# Side-chain swaps in a minibinder against a DUF4426 domain-containing protein

Target, a DUF4426 domain-containing protein: MRRLSAMLSLLIALAAPAMAADSASLNRQQQFGDVTIHYNAFGSGMLQPSIARDKGLTRSKGMGVINITAIKDGKTVTASVDGSVADLTGRKEALSFRPISENGSVNYIAQYDVQPDTSATYIFTINVKTVDEQVHTLSFNQEIFSDP

Starting binder, the first template: MDIEKLKNEIIDDVVPLVLKGELTEEAVDKILTKYQKKFKLTGTLSLVVLAVLMGIYRDKGLGKRIKKKYKSPEEQIRELKKILKEEFSKLDKQ

Structure prediction before any mutation:
């Protein structure tokens, strides 16, 4: 079921690239019809201490962050966001997303375990369900590292 | 606060760093701190700006692709600004 939705969503996104096709475009977003999903993963050491405290996030060489934003009609939209992260050894962790909202803008943030003091590649599988009940599934890899 | 001014100023700082291959984690933090102070960003906006900057940082080949596709420095700057404006649309909420 989720895999079928992912394959359908990828086909829709591929059918739409002609409108946004630019060989130099950033590759941290994917379009699913009239919804574009932005995604970004990084080590939690990039969080400033005050932001981490204010938002209840953990700064650690063993923790990563992922941000998901759904955009429709030029605006961020609320969604149900869930997913998982795996390393290349097959260890897998469910992601617990929470909303971060301000002035009608909404983003979704989760944290996960990463290997400290080294770089490693992580595989993210993210499900985004918008208000119209369409589920969009995306998958991407991201190298996360603690810079020595 | 003036979101368009914020976006344009951050982009102006980021573009030369991307083209030179000098957008480091330290540079991201310095840019975030600069604009937090200048525009008095909330913790939420700070987190969103950080996420955008990290996305740009993680696309390590972006500067090379721009320089390969566009030969004129003026064209490189203009086209990179277009790409980055699209990424910063995350901040364009009413």
């Amino acid at each position: 079921m989720r895999r079928l939705s992912a394959m359908l969503s990828l086909l829709i996104a591929l059918a739409a690239p002609a409108m946004a096709a630019d060989s130099a475009s950033l590759n941290r977003q994917q379009q699913f019809g009239d919804v574009t999903i932005h995604y970004n993963a990084f080590g939690s050491g990039m969080l400033q201490p005050s932001i981490a405290r204010d938002k209840g996030l953990t700064r650690s060489k063993g923790m990563g962050v992922i941000n998901i934003t759904a955009i429709k009609d030029g605006k961020t939209v609320t969604a149900s966001v869930d997913g998982s992260v795996a390393d290349l050894t097959g260890r897998k962790e469910a992601l617990s997303f929470r909303p971060i909202s301000e002035n009608g803008s909404v983003n979704y943030i989760a944290q996960y375990d990463v290997q400290p003091d080294t770089s490693a590649t992580y595989i993210f599988t993210i499900n985004v369900k918008t208000v119209d009940e369409q589920v969009h599934t995306l998958s991407f890899n991201q190298e996360i590292f603690s810079d020595p | 606060m003036d979101i368009e001014k914020l976006k344009n100023e951050i982009i102006d700082d980021v573009v030369p760093l991307v083209l030179k291959g000098e957008l480091t984690e330290e540079a991201v933090d310095k840019i975030l701190t600069k604009y937090q102070k200048k525009f008095k960003l909330t913790g939420t906006l700070s987190l969103v700006v950080l996420a955008v900057l990290m996305g740009i940082y993680r696309d390590k080949g972006l500067g090379k692709r721009i320089k390969k596709k566009y030969k004129s420095p003026e064209e490189q700057i203009r086209e990179l600004k277009k790409i980055l404006k699209e990424e910063f649309s995350k901040l364009d909420k009413q």

All structures and binding effects described here were computed, and none was measured.

## Glutamate 25 to phenylalanine, glutamate 87 to asparagine

Swapping the binder's glutamate 25 to phenylalanine and glutamate 87 to asparagine left predicted affinity about level. Phe25 kept target Met46 and reached Pro148, while Asn87 added a hydrogen bond to the backbone of target Leu26. Binder Val28 and Leu50 lost contact with Met46, perhaps offsetting these additions. The template stayed.

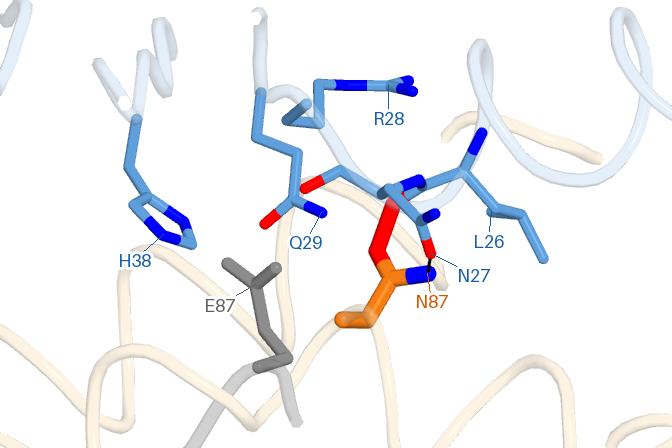
Glutamate 87 (gray) to asparagine (orange), with target Leu26, Asn27 and Arg28 in blue. Only one of the repeated predictions is pictured each time, with dashes for its possible hydrogen bonds; the description keeps to bonds found in a majority of the models.

## Leucine 50 to glutamine

Computed binding fell sharply with leucine 50 to glutamine. In helix 3, leucine had rested against target Phe42, Met46 and Leu47, whereas the mutant could not be placed reliably. A polar amide probably suited this greasy patch poorly.

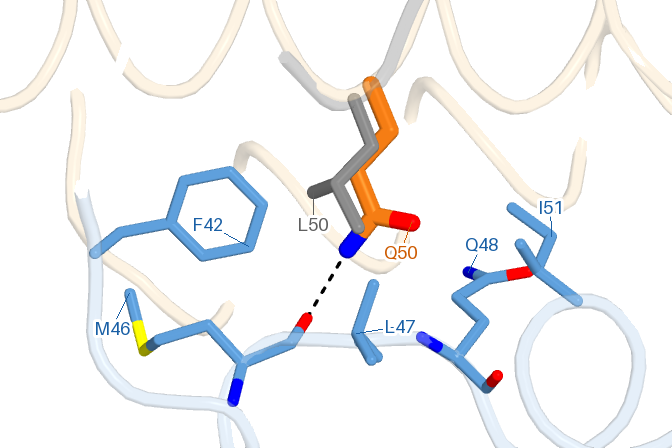
Leucine 50 to glutamine, beside target Phe42, Met46 and Leu47.

## Leucine 47 to tyrosine

Changing the binder's leucine 47 to tyrosine brought a large predicted loss. Leucine had nestled among target Ile51, Leu57 and Ile109. No dependable complex emerged with tyrosine, whose ring and hydroxyl may have been too bulky or polar for the site.

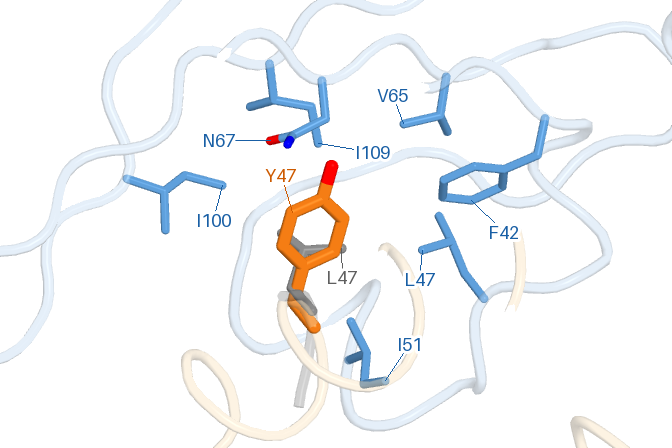
Leucine 47 to tyrosine, near target Ile51, Asn67 and Ile109.

## Threonine 44 to glutamate

With threonine 44 to glutamate, the design was less likely to bind, by the model. A hydrogen bond to target Lys55 became a salt bridge, but the new carboxylate lay close to target Glu102. Repulsion between the acids plausibly outweighed that pairing, and threonine was retained.

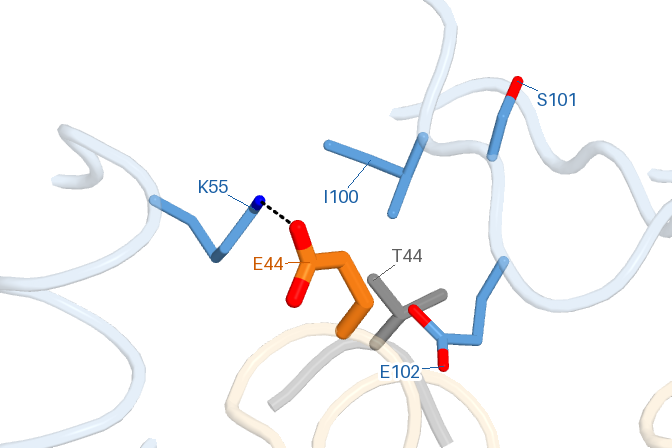
Threonine 44 to glutamate, with target Lys55, Ile100 and Glu102.

## Arginine 58 to glutamine

Predicted affinity increased with arginine 58 to glutamine, and this mutant became the template. Arginine, at the end of helix 3, had leaned on target Gln142; glutamine instead hydrogen-bonded to the backbone of target Ala41. A shorter, uncharged side chain may have been easier to accommodate against these strands.

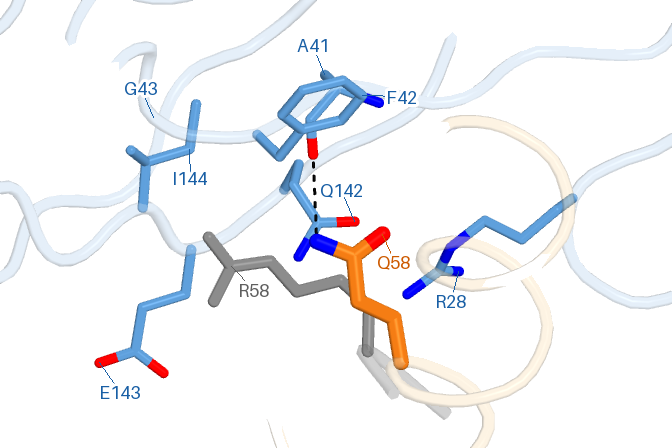
Arginine 58 to glutamine, near target Ala41, Phe42 and Gln142.

## Leucine 47 to lysine, glutamine 94 to methionine

The mutant combining leucine 47 to lysine with glutamine 94 to methionine was far inferior by the score and yielded no trustworthy binding arrangement. The terminal Gln94 had only grazed the target, so a charge in the hydrophobic site of binder Leu47 was the likelier cause, though the swaps were not separated.

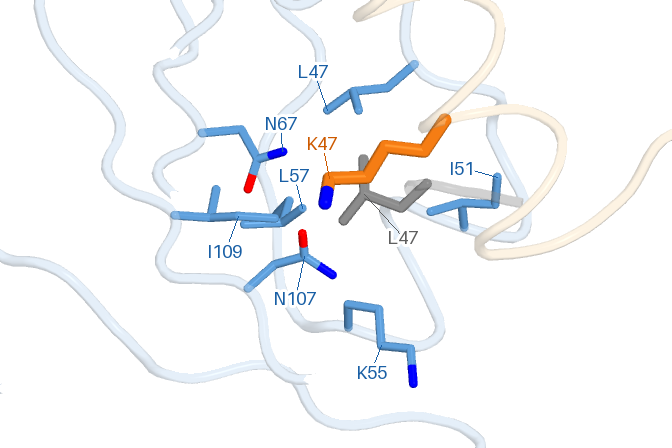
Leucine 47 to lysine, among target Ile51, Leu57 and Ile109.

## Glycine 43 to tyrosine, aspartate 92 to glutamate

Together, glycine 43 to tyrosine and aspartate 92 to glutamate sent computed binding steeply down. Where glycine had hardly met the target, Tyr43 pressed against its Leu47, Ile51 and Lys55 and hydrogen-bonded to Asn67. The binder shifted, and its Ser46 left target Ile51, suggesting too little room for the ring. Glu92 made no lasting contact.

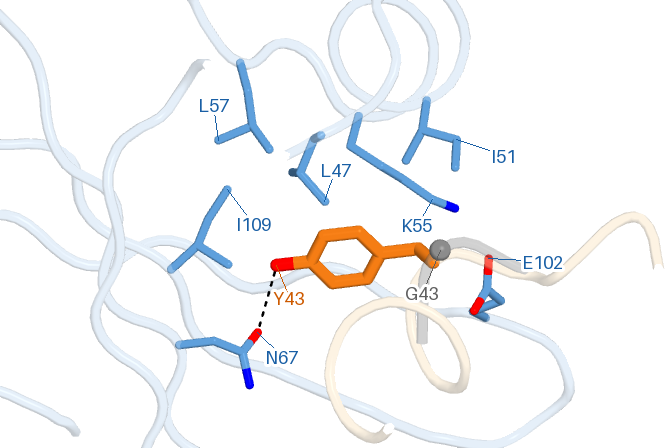
Glycine 43 to tyrosine, with the old binder overlaid on the new pose, near target Leu47, Ile51, Lys55 and Asn67.

## Lysine 69 to leucine, isoleucine 83 to asparagine

Predicted affinity decreased with lysine 69 to leucine plus isoleucine 83 to asparagine, so neither was kept. Leu69 gained contact with target Ser23, and Asn83 touched target Ala24 as isoleucine had. These local contacts did not explain the decline, although elsewhere binder Leu47 parted from target Leu57.

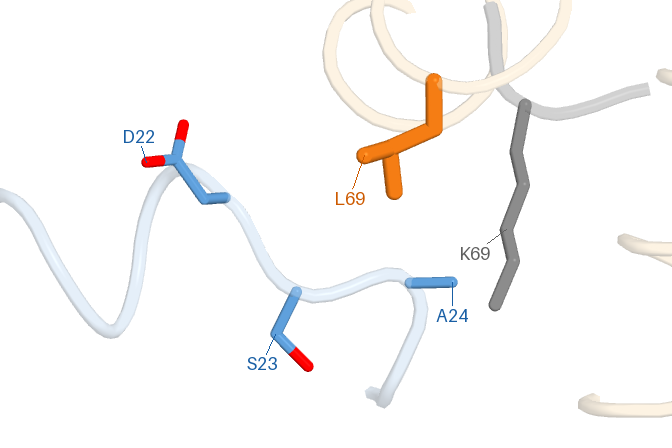
Lysine 69 to leucine, beside target Asp22, Ser23 and Ala24.

## Lysine 90 to valine

Lysine 90 to valine, in helix 5, gave a predicted gain and was carried forward. Valine preserved the packing against target His38 and Thr69 while giving up hydrogen bonds to Asn40 and Asn107. A compact nonpolar group seemingly suited this strand surface better than a flexible, charged one.

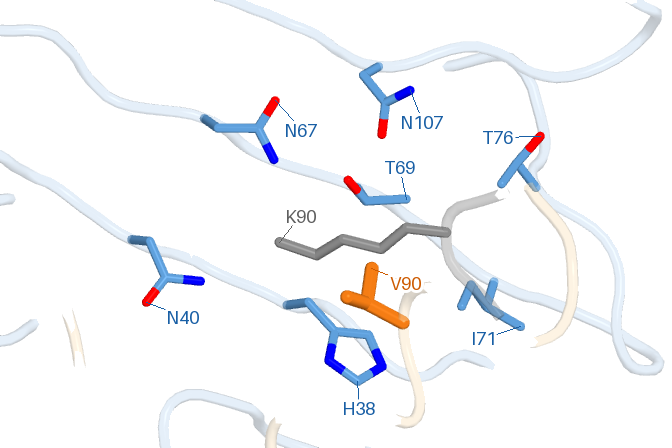
Lysine 90 to valine, with target His38, Asn40 and Thr69.

## Glutamate 86 to asparagine, lysine 93 to alanine

Pairing glutamate 86 to asparagine with lysine 93 to alanine proved superior by the score, and both entered the template. Asn86 kept the hydrogen bond to target Gln29 and also bonded to Asn27. Ala93 stayed against target Lys75 and traded Gly74 for the hydrophobic Ile71. Either swap, or both, could have supplied the benefit.

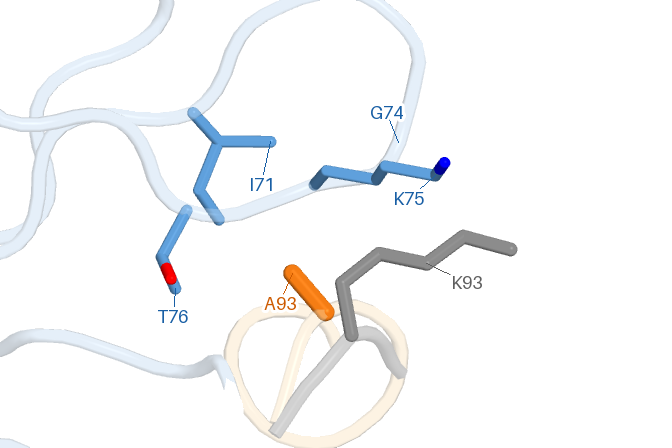
Lysine 93 to alanine, near target Ile71, Gly74 and Lys75.

## Valine 28 to alanine

Trimming valine 28 to alanine in helix 2 made little difference to computed binding, and the template stood. Alanine no longer reached target Met46, while binder Asp29 regained a hydrogen bond to target Gln48. The valine contact appeared dispensable.

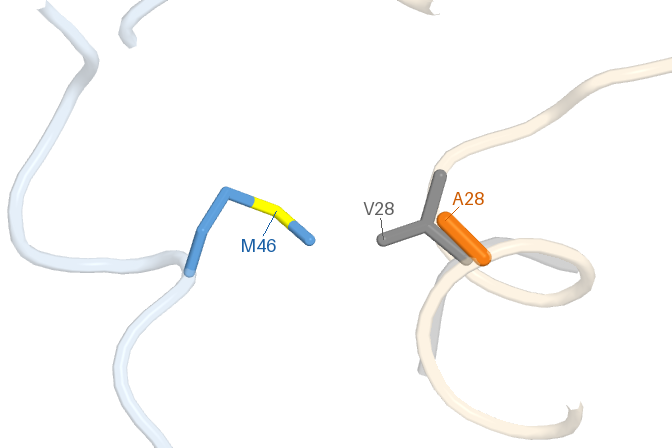
Valine 28 to alanine, beside target Met46.

## Lysine 60 to arginine, glutamate 87 to aspartate

Lysine 60 to arginine with glutamate 87 to aspartate roughly tied the template by the score and was not adopted. Asp87 formed a salt bridge with target Arg28, but Arg60 only brushed target Phe145, where lysine had packed. Binder Ile56, Asp59 and Leu62 also left target Leu26, possibly cancelling the bridge's value.

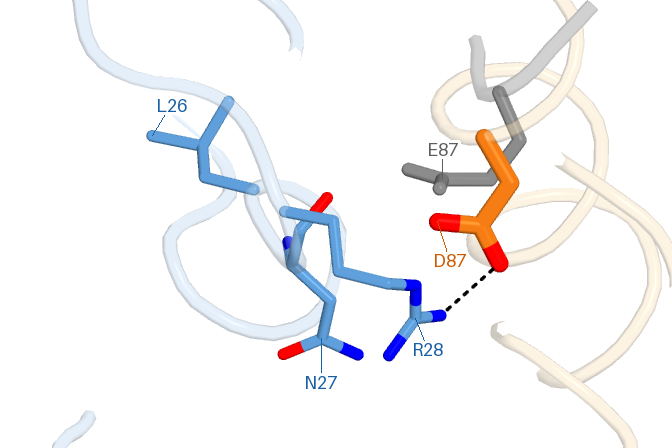
Glutamate 87 to aspartate, with target Leu26, Asn27 and Arg28.

## Isoleucine 56 to arginine

Predicted affinity held about steady after isoleucine 56 to arginine, leaving the template in place. Arginine gave up packing against target Leu26 and approached the like-charged Arg28. New contacts from binder Glu25 to target Ser146 and Asp147 may have compensated.

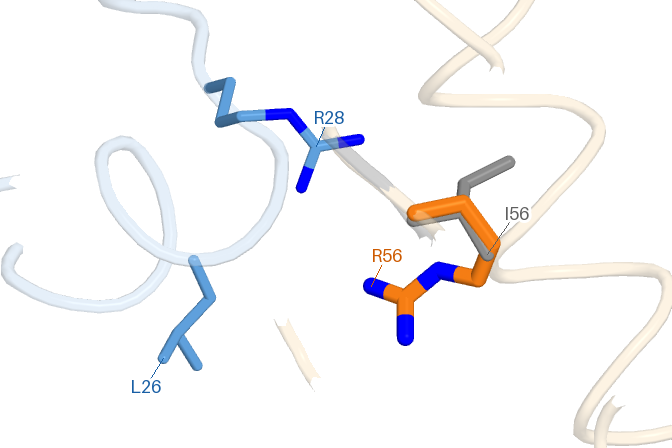
Isoleucine 56 to arginine, near target Leu26 and Arg28.

## Leucine 50 to phenylalanine

The leucine 50 to phenylalanine mutant was about as likely to bind as the template, by the model, and did not replace it. The ring covered target Phe42, Met46 and Leu47 just as leucine had. Set beside the glutamine result, this suggested that hydrophobicity mattered more here than exact shape.

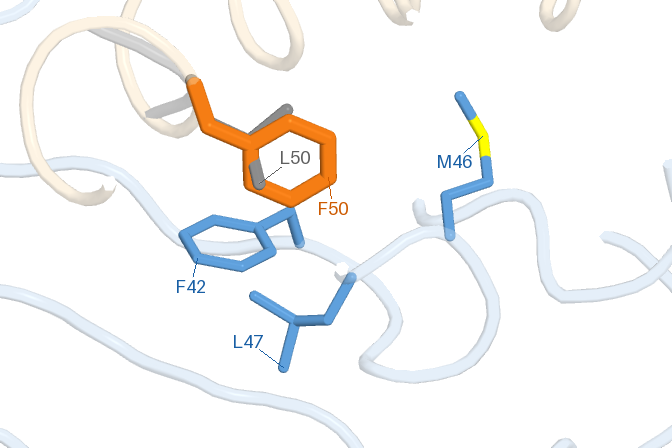
Leucine 50 to phenylalanine, beside target Phe42, Met46 and Leu47.

## Glutamine 58 to phenylalanine

Glutamine 58 to phenylalanine produced no clear predicted gain or loss, so glutamine remained. The ring lost the hydrogen bond to target Ala41, kept Phe42, Gln142 and Phe145, and added Ile144. That bond was apparently replaceable by nonpolar packing.

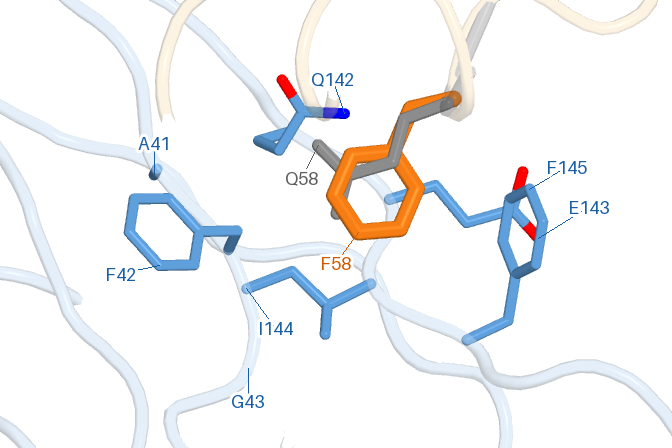
Glutamine 58 to phenylalanine, among target Phe42, Gln142, Ile144 and Phe145.

## Glutamine 58 to asparagine

Shortening glutamine 58 to asparagine left computed binding essentially unchanged, and the swap was set aside. Asparagine lost glutamine's packing but hydrogen-bonded to the target backbone at both Ala41 and Phe145. With such different neutral residues faring alike, the earlier gain here probably came from removing arginine's charge or length.

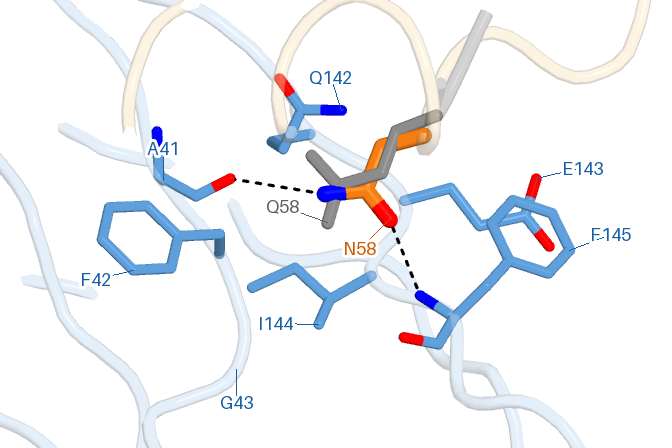
Glutamine 58 to asparagine, with target Ala41 and Phe145.

## Tyrosine 57 to leucine

Tyrosine 57 to leucine was neutral by the score and was not carried forward. Tyrosine had merely skimmed target Phe145, and leucine found no stable partner, consistent with a position at the rim of the interface.

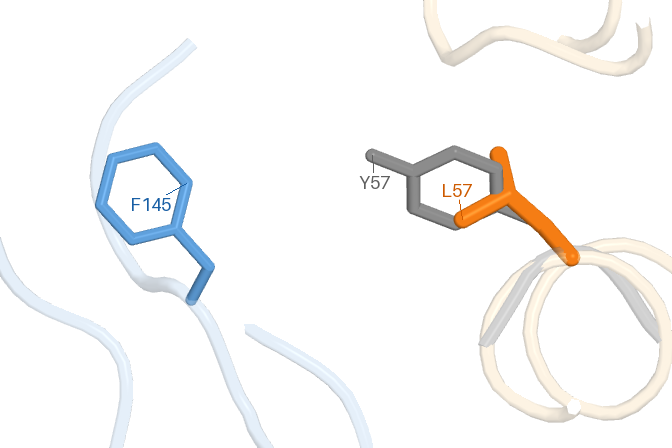
Tyrosine 57 to leucine, near target Phe145.

## The final template

The best design carried arginine 58 to glutamine, glutamate 86 to asparagine, lysine 90 to valine and lysine 93 to alanine. It was far superior to the start by the score, and its interface was modelled with confidence.

Final binder: MDIEKLKNEIIDDVVPLVLKGELTEEAVDKILTKYQKKFKLTGTLSLVVLAVLMGIYQDKGLGKRIKKKYKSPEEQIRELKKILKNEFSVLDAQ

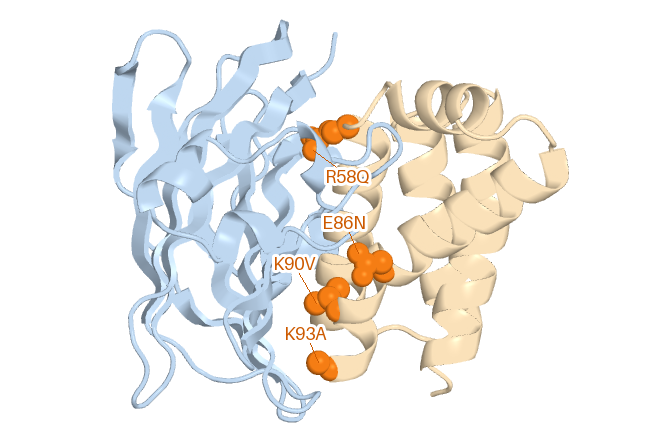
The final complex, with the target pale blue, the binder pale orange and the side chains that differ from the start as orange spheres.

## What this target wants from a binder

The predictions favored a hydrophobic center on helix 3. Binder position 47 did best as leucine, against target Ile51 and Ile109, while position 50 accepted leucine or phenylalanine against target Phe42, Met46 and Leu47. Binder Met54 shared that patch, and Thr33 and Gln36 hydrogen-bonded to target Gln48, though these were never varied.

Around this center, the model preferred threonine at binder position 44, between target Lys55 and Glu102, and an uncharged residue at 58. On helix 5 it favored valine at 90, against target His38 and Thr69, along with binder Asn86 and Ala93 as a pair.

The predictions argued against glutamine at 50, tyrosine at 47, an acid at 44 and arginine at 58. Lysine at 47 and a bulky replacement for Gly43 also looked unfavorable, although each was seen only alongside another swap. The swaps tried at binder positions 25, 28, 56, 57, 60 and 87 rearranged contacts with little effect on predicted affinity.